# Reshaping a minibinder for a peptidylprolyl isomerase

Our target is a peptidylprolyl isomerase from Sphingobacterium sp. JB170.

Target sequence: MKDDNVDNTAEYRKQELQIDSLIKAQSIQIKAYAESNFDAPQQDTIKVPYNYIDNSTERGIWYSIESIPTDTTYEYQITNGNSIIFPKAKVKYSVSGLNGDLYIEDAEGSTYELGAAGNPNVINAIWRIAFLPSTIRYNGNNYPVGGLTNKGLKVGSKIQVVTPSYWAFGAQTIGKIPGNTPLVYEFEVLEIN

Starting binder: MTDLQKRQLKEILKKGTPESYFAYMMIRLMQADDKEFVKFKEENKEEFEKFEKKMEEIIKKMS

Co-folded model of the target and the binder:
């Protein structure tokens, strides 16, 4: 029997368990990479917000802040209805495998749209997570927005971020980037507005 | 947007808890208000308006 009102809770629970299993497996590799390769590795402690399973699993992201901002004038904002205003940024970046294989490099820097106008074969959740602050203050309230750092990335920021594939391209192969593979992102922010 | 994400959003809209606010924000980071999300929001406009109002109340209490 097939109709739009059929309760598929068991199927959605199974899908969340599969996501959780993949993040956990990749998190082991990511932790080992971060501890071996970063001078001051930091763990993202935010939990995956599952809807159908009751697991308390971190997002599996590790990072290293390489440079703090040199210009802090940019302010991250949200609008009414909890809409994040995503910046446009000039960014040097690279994407590598845990073994050091270089998949993508923009060594000179280009302007990227971090919101919906951005190229989805480049911009993904890990870009937004890396750039955003942990909270944005709006109308006297602190809105948690899921970013990695207290203030977010701004001009002069450099960060390395190691992520499970779920926050990048998932099972999808994009150019040289294999599906279901943890990735090392490096970002350097030249401009942001 | 995946079928799972659409179902997750429908659960989020129903629950209106602090946990559901963060789940909503995580889906927004993955979707970034693309065409399919905008369509979903339009198709569920009344539920979204109720959810957004409720989330403002929750955020105020958390702050």
């Amino acid at each position: 029997m097939k109709d739009d009102n059929v309760d598929n809770t068991a199927e959605y629970r199974k899908q969340e368990l599969q996501i959780d299993s993949l993040i956990k497996a990749q998190s082991i590799q990511i932790k080992a990479y971060a501890e071996s390769n970063f001078d001051a590795p930091q763990q993202d402690t935010i939990k995956v917000p599952y809807n159908y399973i009751d697991n308390s699993t971190e997002r599996g992201i590790w990072y290293s802040i390489e440079s703090i901002p040199t210009d802090t004038t940019y302010e991250y904002q949200i609008t009414n209805g909890n809409s994040i205003i995503f910046p446009k940024a000039k960014v040097k970046y690279s994407v590598s495998g845990l073994n050091g294989d270089l998949y993508i490099e923009d060594a000179e820097g280009s302007t990227y749209e971090l919101g919906a106008a951005g190229n989805p074969n480049v911009i993904n959740a890990i870009w937004r997570i890396a750039f955003l602050p942990s909270t944005i203050r709006y109308n006297g309230n602190n809105y948690p927005v899921g970013g990695l750092t207290n203030k977010g990335l701004k001009v002069g920021s450099k960060i390395q971020v190691v992520t499970p594939s779920y926050w990048a391209f998932g099972a999808q192969t994009i150019g040289k980037i294999p599906g279901n593979t943890p990735l090392v992102y490096e970002f350097e922010v030249l401009e942001i507005n | 947007m995946t079928d799972l994400q659409k179902r997750q959003l429908k659960e989020i809209l129903k629950k209106g808890t602090p946990e559901s606010y963060f789940a909503y924000m995580m889906i927004r980071l993955m979707q970034a208000d693309d065409k399919e999300f905008v369509k979903f929001k339009e198709e569920n406009k009344e539920e979204f308006e109720k959810f957004e109002k409720k989330m403002e109340e929750i955020i105020k209490k958390m702050s």

Every structure and binding outcome here is predicted from a model of the interface, not measured.

## Trial 1: R7H+E11L

If we make R7H+E11L, the binder is predicted to bind the target better. Both swaps sit in helix 1. R7 only leans on target Y12, while histidine also hydrogen-bonds to it. L11 keeps glutamate's contact with target Y52 and reaches target N51. Perhaps this aromatic patch prefers less charged neighbours, though we can't divide the credit. The variant becomes our parent, the design we build on and compare against.

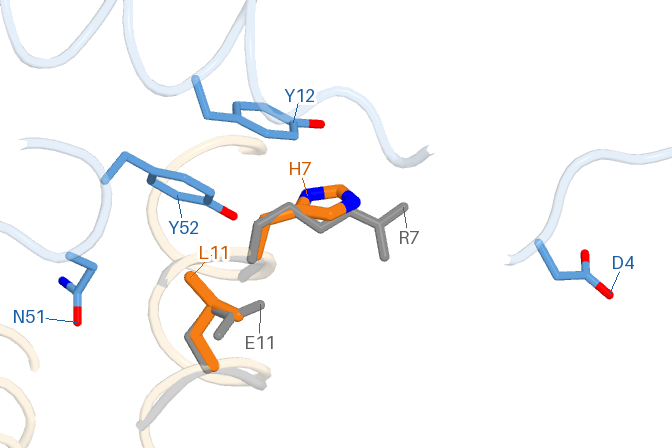
R7H+E11L beside target Y12, N51 and Y52, with old side chains gray, new ones orange and target residues blue. The close-ups each come from a single predicted structure, whose polar contacts are dashed; some don't hold up in repeat predictions, and the text doesn't count them.

## Trial 2: M25F+I59K

After M25F+I59K, the modelled interface is plausibly far less stable. In helix 2, M25 touches target I84 and V145, and phenylalanine spreads further, to I78, N82, Y143 and P144. In helix 3, K59 adds hydrogen bonds to target N82 and Y143, while binder S63 loses its hold on target N141 and N142. The ring may be crowding its site, so more contact needn't mean a better fit. We keep the parent.

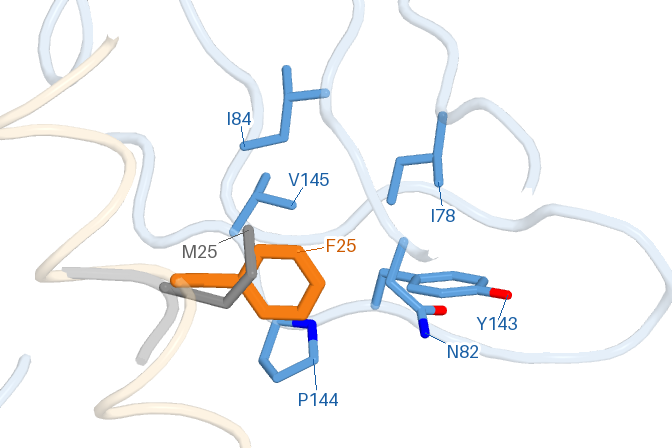
M25F among target I78, N82, I84, Y143, P144 and V145.

## Trial 3: H7N+L11Q

Here H7N+L11Q keeps predicted binding about steady. Asparagine preserves the hydrogen bond to target Y12, and its backbone bonds to target Y52. Q11 stays against Y52 but lets go of target N51. Neutral amides seem acceptable here, but without a gain, H7 and L11 stay.

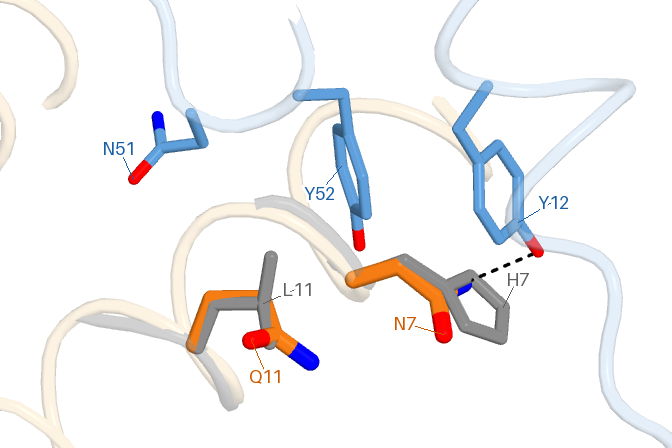
H7N+L11Q beside target Y12, N51 and Y52.

## Trial 4: Y21L+A32R

We examine binding for Y21L+A32R, and the prediction is rough parity with the parent. In helix 2, leucine still touches target P144 but gives up tyrosine's hydrogen bond there, along with target N82 and Y143. In the following loop, R32 trades alanine's contacts at target G115, A116 and R128 for P120, F169 and Q172. Gains and losses may cancel, and neither swap is kept.

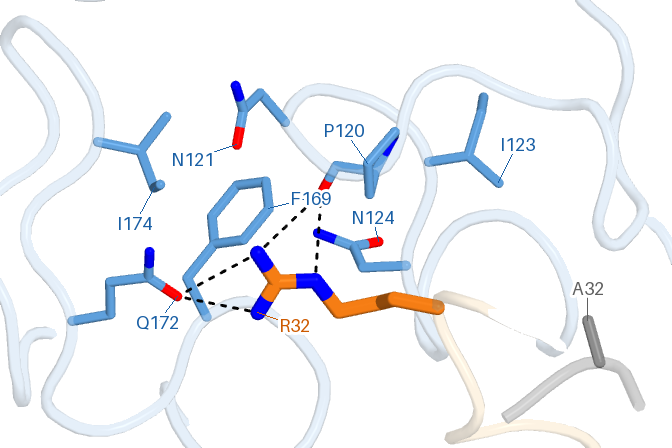
A32R near target P120, F169 and Q172, with the old binder laid onto the new pose.

## Trial 5: Q8L+L29I

The predicted outcome of Q8L+L29I is a greatly destabilized complex. Leucine can't make Q8's hydrogen bond to target E16, and binder D3 and H7 lose theirs to target Y12. In helix 2, I29 keeps target L132 but exchanges F86 for A125. The lost bonds could be responsible, or isoleucine's branching close to the backbone. The parent stands.

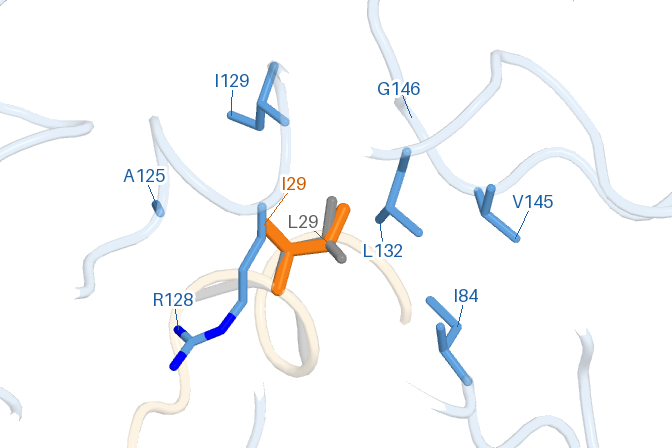
L29I among target A125, R128, I129 and L132.

## Trial 6: H7Q+L29R

Let's talk about H7Q+L29R. It is predicted to hurt binding badly. In the parent, H7 bonds to target Y12, and L29 nestles against target F86 and L132. The variant can't be placed reliably, so we have no new contacts to read. Forcing a charge into a greasy site is only a guess at the cause. We drop both swaps.

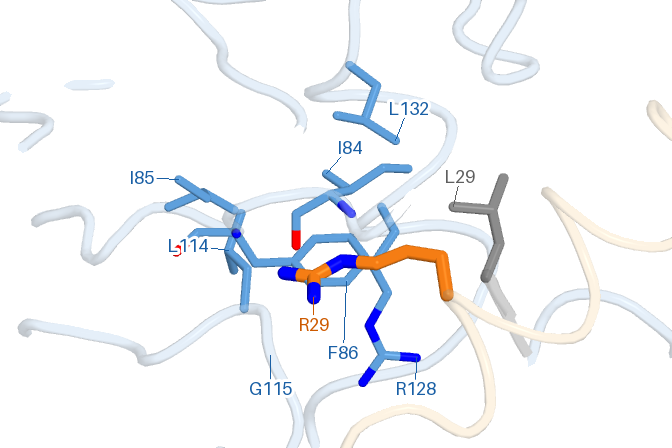
L29R near target F86, R128 and L132, with the variant laid onto the parent's pose.

## Trial 7: R28Y+A32G

If we make R28Y+A32G, the binder is expected to bind better. In helix 2, R28 offers a hydrogen bond to target S83. Tyrosine instead lies across target S83, I84 and F86 and bonds to the I84 backbone, plausibly suiting a greasy surface with exposed backbone. G32 gives up alanine's backbone bond to target A116, but neighbouring D33 now pairs its backbone with target G115. Glycine may let the loop settle differently. We carry both swaps forward as the new parent.

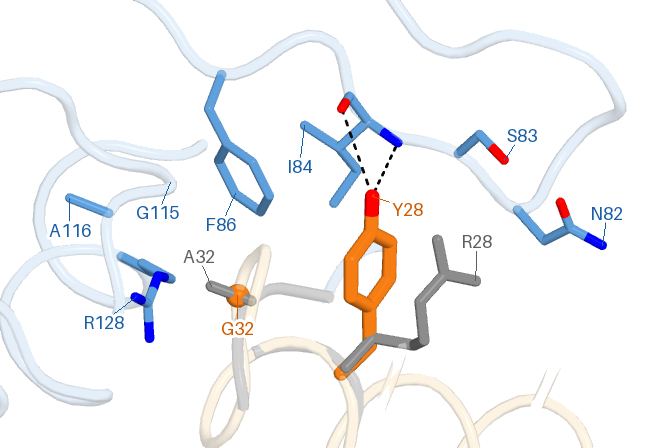
R28Y+A32G beside target S83, I84, F86, G115 and A116.

## Trial 8: L29R+E56R

After L29R+E56R, the computed interface is plausibly much less stable. In this parent, L29 touches target L132 and G146, and its backbone bonds to target R128. Arginine abandons all that for target I84, and binder Y28 loses its hydrogen bond. Position 56, in helix 3, hardly engages the target before or after, so suspicion falls on L29R. We keep neither.

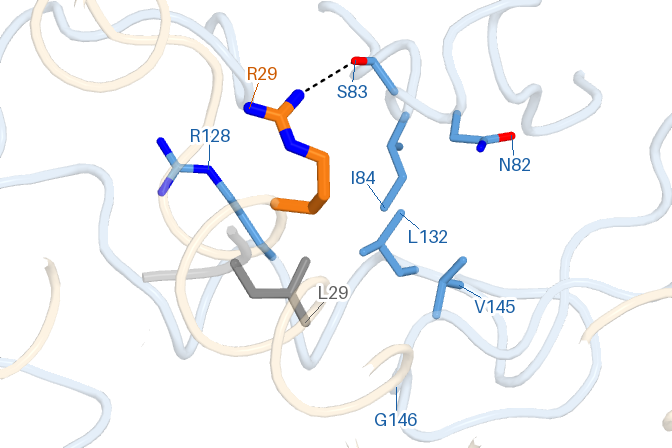
L29R with target I84, R128, L132 and G146.

## Trial 9: M26L+L29D

Here M26L+L29D sharply lowers predicted binding. In helix 2, M26 rests on target P49 and W167, whereas L26 meets target F86 as the binder shifts position. D29 forms a salt bridge with target R128 but leaves L132 and G146. The charge pair apparently can't repay the lost hydrophobic fit, and the parent stays.

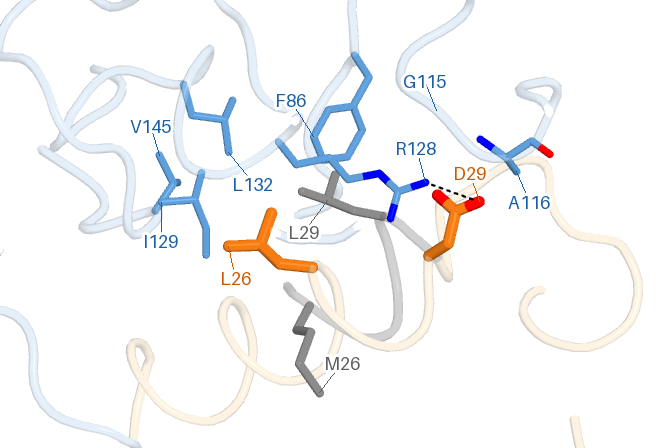
M26L+L29D near target F86, A116 and R128, with the old binder laid onto the new pose.

## Trial 10: Q31L+D33N

We look at binding for Q31L+D33N, and the computed result is about level with the parent. At the end of helix 2, both glutamine and leucine merely graze target A117 and R128. N33 retains the bond to target G115, which runs between backbones and so presumably needs no charge. Neither swap goes forward.

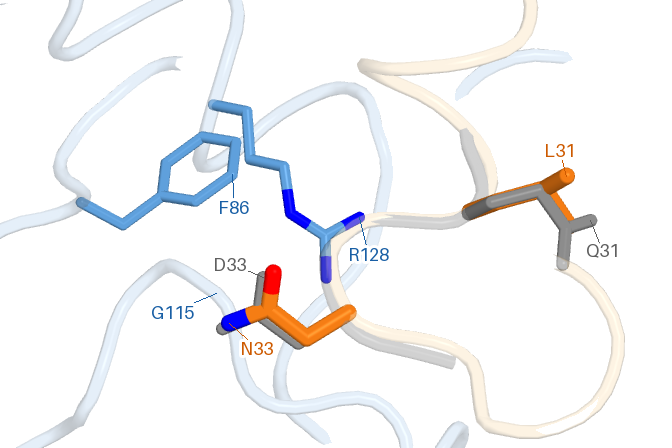
Q31L+D33N beside target F86, G115 and R128.

## Trial 11: L29M+S63Q

The modelled outcome of L29M+S63Q is a complex about as stable as before. Methionine keeps leucine's contact with target L132 and backbone bond to R128, exchanging target G146 for I129. It is hydrophobic and flexible, which may let it adapt to leucine's space. At the binder's tail, Q63 preserves serine's bond to the target N142 backbone. We stay with the parent.

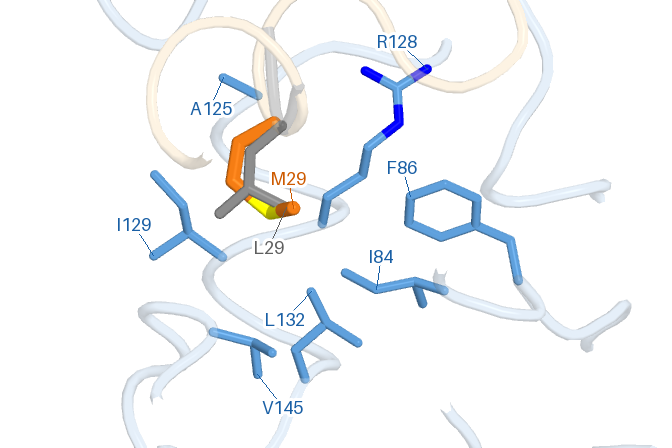
L29M among target R128, I129 and L132.

## Trial 12: M25R+Y28M

If we make M25R+Y28M, the binder is predicted to bind about equally well. R25 maintains contact with target V145 and adds a hydrogen bond to the target N82 backbone. M28 covers target S83 and I84 but loses F86 and tyrosine's hydrogen bond. One swap may offset the other, and the parent remains.

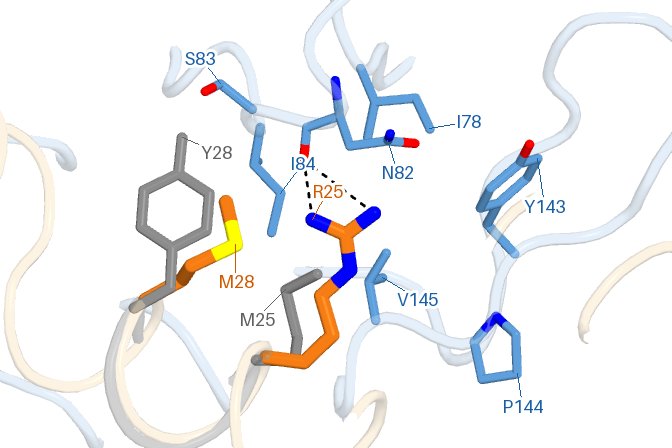
M25R+Y28M beside target N82, S83, I84 and V145.

## Trial 13: L4Y+E52F

After L4Y+E52F, the predicted interface is plausibly as stable as before. In helix 1, L4 touches target Y12 and Q15. Tyrosine keeps Y12, reaches target Y52 and bonds to target E16, while binder Q8 loses its own bond to E16. In helix 3, F52 still touches target N82 but can't hydrogen-bond as glutamate does. It looks like an even trade, and we keep the parent.

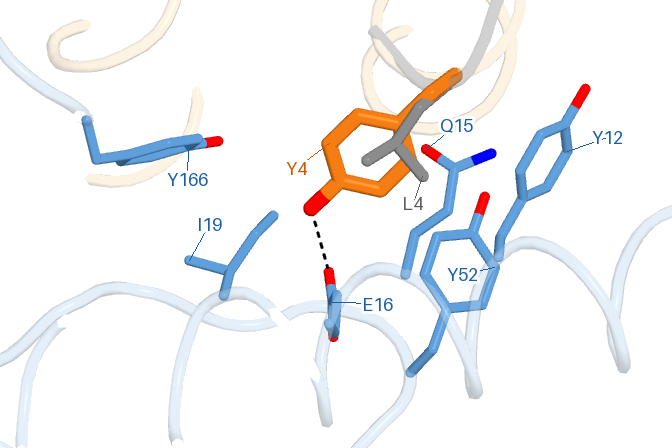
L4Y beside target Y12, Q15, E16 and Y52.

## Trial 14: L4Y+M25F

Here L4Y+M25F lowers predicted binding. Y4 again bonds to target E16 in place of binder Q8, and D3 and H7 lose their bonds to target Y12. F25 adds target N82 and I84 to methionine's contact with V145. Both variants carrying M25F lose ground, hinting that a rigid ring fits poorly there, although the helix 1 losses may contribute. We discard the pair.

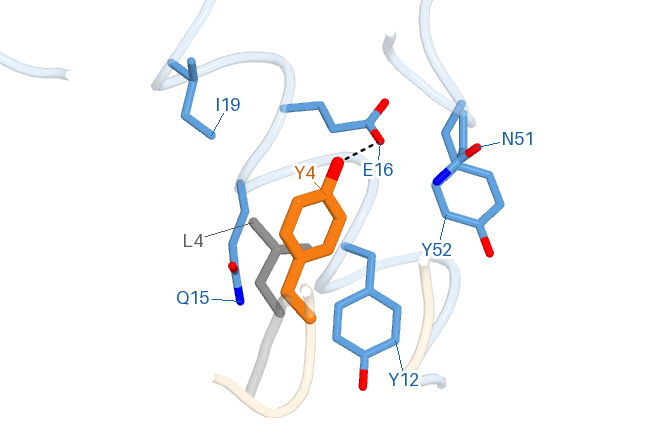
L4Y with target Y12, E16, N51 and Y52.

## Trial 15: L4F+Q31M

We examine binding for L4F+Q31M, and the prediction is a near tie with the parent. Phenylalanine extends leucine's reach to target E16, I19 and Y52, but helix 1 loses hydrogen bonds to target Y12 and E16 as H7 bonds to Y52 instead. M31, like glutamine, only brushes the target. Extra bulk at position 4 seems to rearrange contacts without profit, so the parent stands.

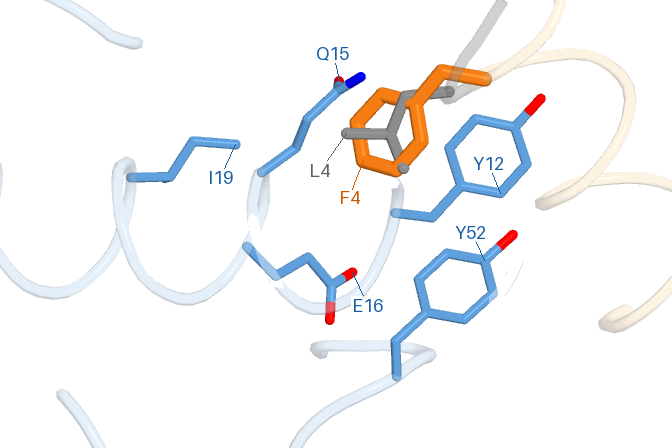
L4F among target Y12, Q15, E16, I19 and Y52.

## Trial 16: L29F+D33H

The computed outcome of L29F+D33H is a severely destabilized complex. F29 keeps target R128 and L132 and adds I84, F86, I129 and V145. Meanwhile H33 meets target A116 and loses the backbone bond to G115, and binder M30 leaves target A125. An oversized ring may push its neighbours away, or histidine may disturb the loop itself. Neither swap is kept.

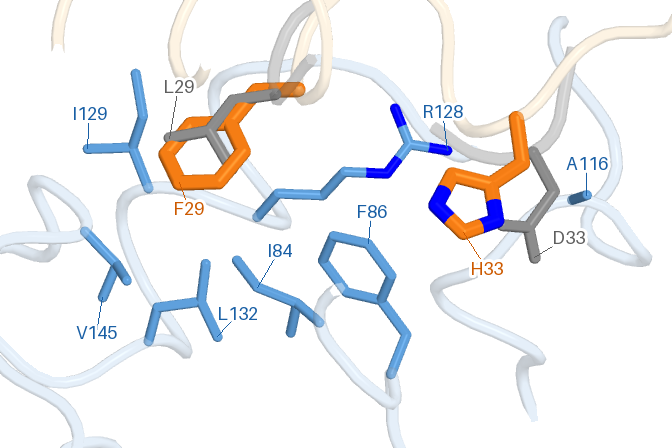
L29F+D33H near target I84, F86, A116, R128 and L132.

## Trial 17: M30I+D33T

Let's talk about M30I+D33T. It leaves predicted binding essentially unchanged. In helix 2, isoleucine keeps methionine's contacts with target Y166 and W167, loses A125, and gains a backbone bond to target R128. T33 preserves the backbone pairing with target G115, adds a side-chain bond there and touches target F86. The main contacts seem to survive, and we retain the parent.

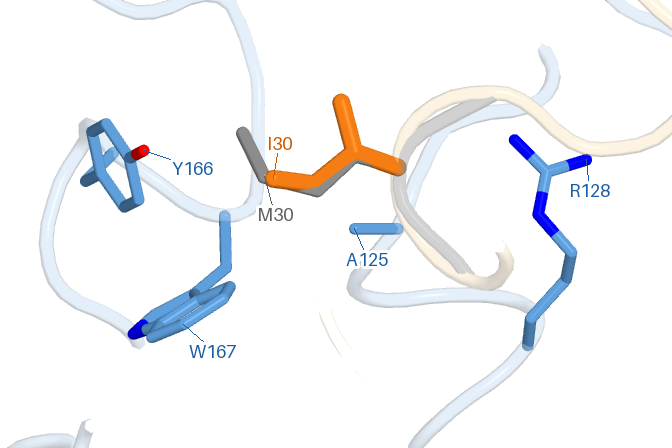
M30I beside target A125, R128, Y166 and W167.

## What this target wants

Our best design carries R7H+E11L+R28Y+A32G, from trials 1 and 7. Its interface is modelled with confidence, and it is predicted to bind far better than the start.

Final binder: MTDLQKHQLKLILKKGTPESYFAYMMIYLMQGDDKEFVKFKEENKEEFEKFEKKMEEIIKKMS

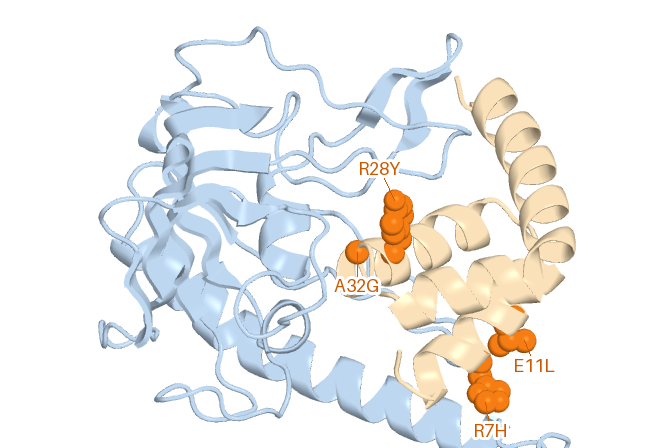
The whole final complex, with the target pale blue, the binder pale orange and the side chains changed by R7H+E11L+R28Y+A32G as orange spheres.

So what should you take away? The predictions favor a hydrophobic face on helix 2, with M25 against target V145, M26 against target P49 and W167, and methionine or isoleucine at 30 against target Y166 and W167. Position 29 looks especially demanding: leucine or methionine suits the site by target L132, while every variant with isoleucine, phenylalanine, arginine or aspartate there fares far worse.

Around that face, they favor Y28 together with G32, with the tyrosine on target S83, I84 and F86 and the backbone of residue 33 paired with target G115. In helix 1, they favor a hydrogen-bonding side chain at 7 for target Y12 and an uncharged one at 11 for target Y52, with Q8 retained near target E16. Further along, the best design keeps I59 and S63 against the target strand around N141.

The swaps all come in pairs, so these preferences are inferences. Still, the predictions argue against charge, rings or branching near the backbone at 29, against phenylalanine at 25, and against adding bulk simply to touch more of the target.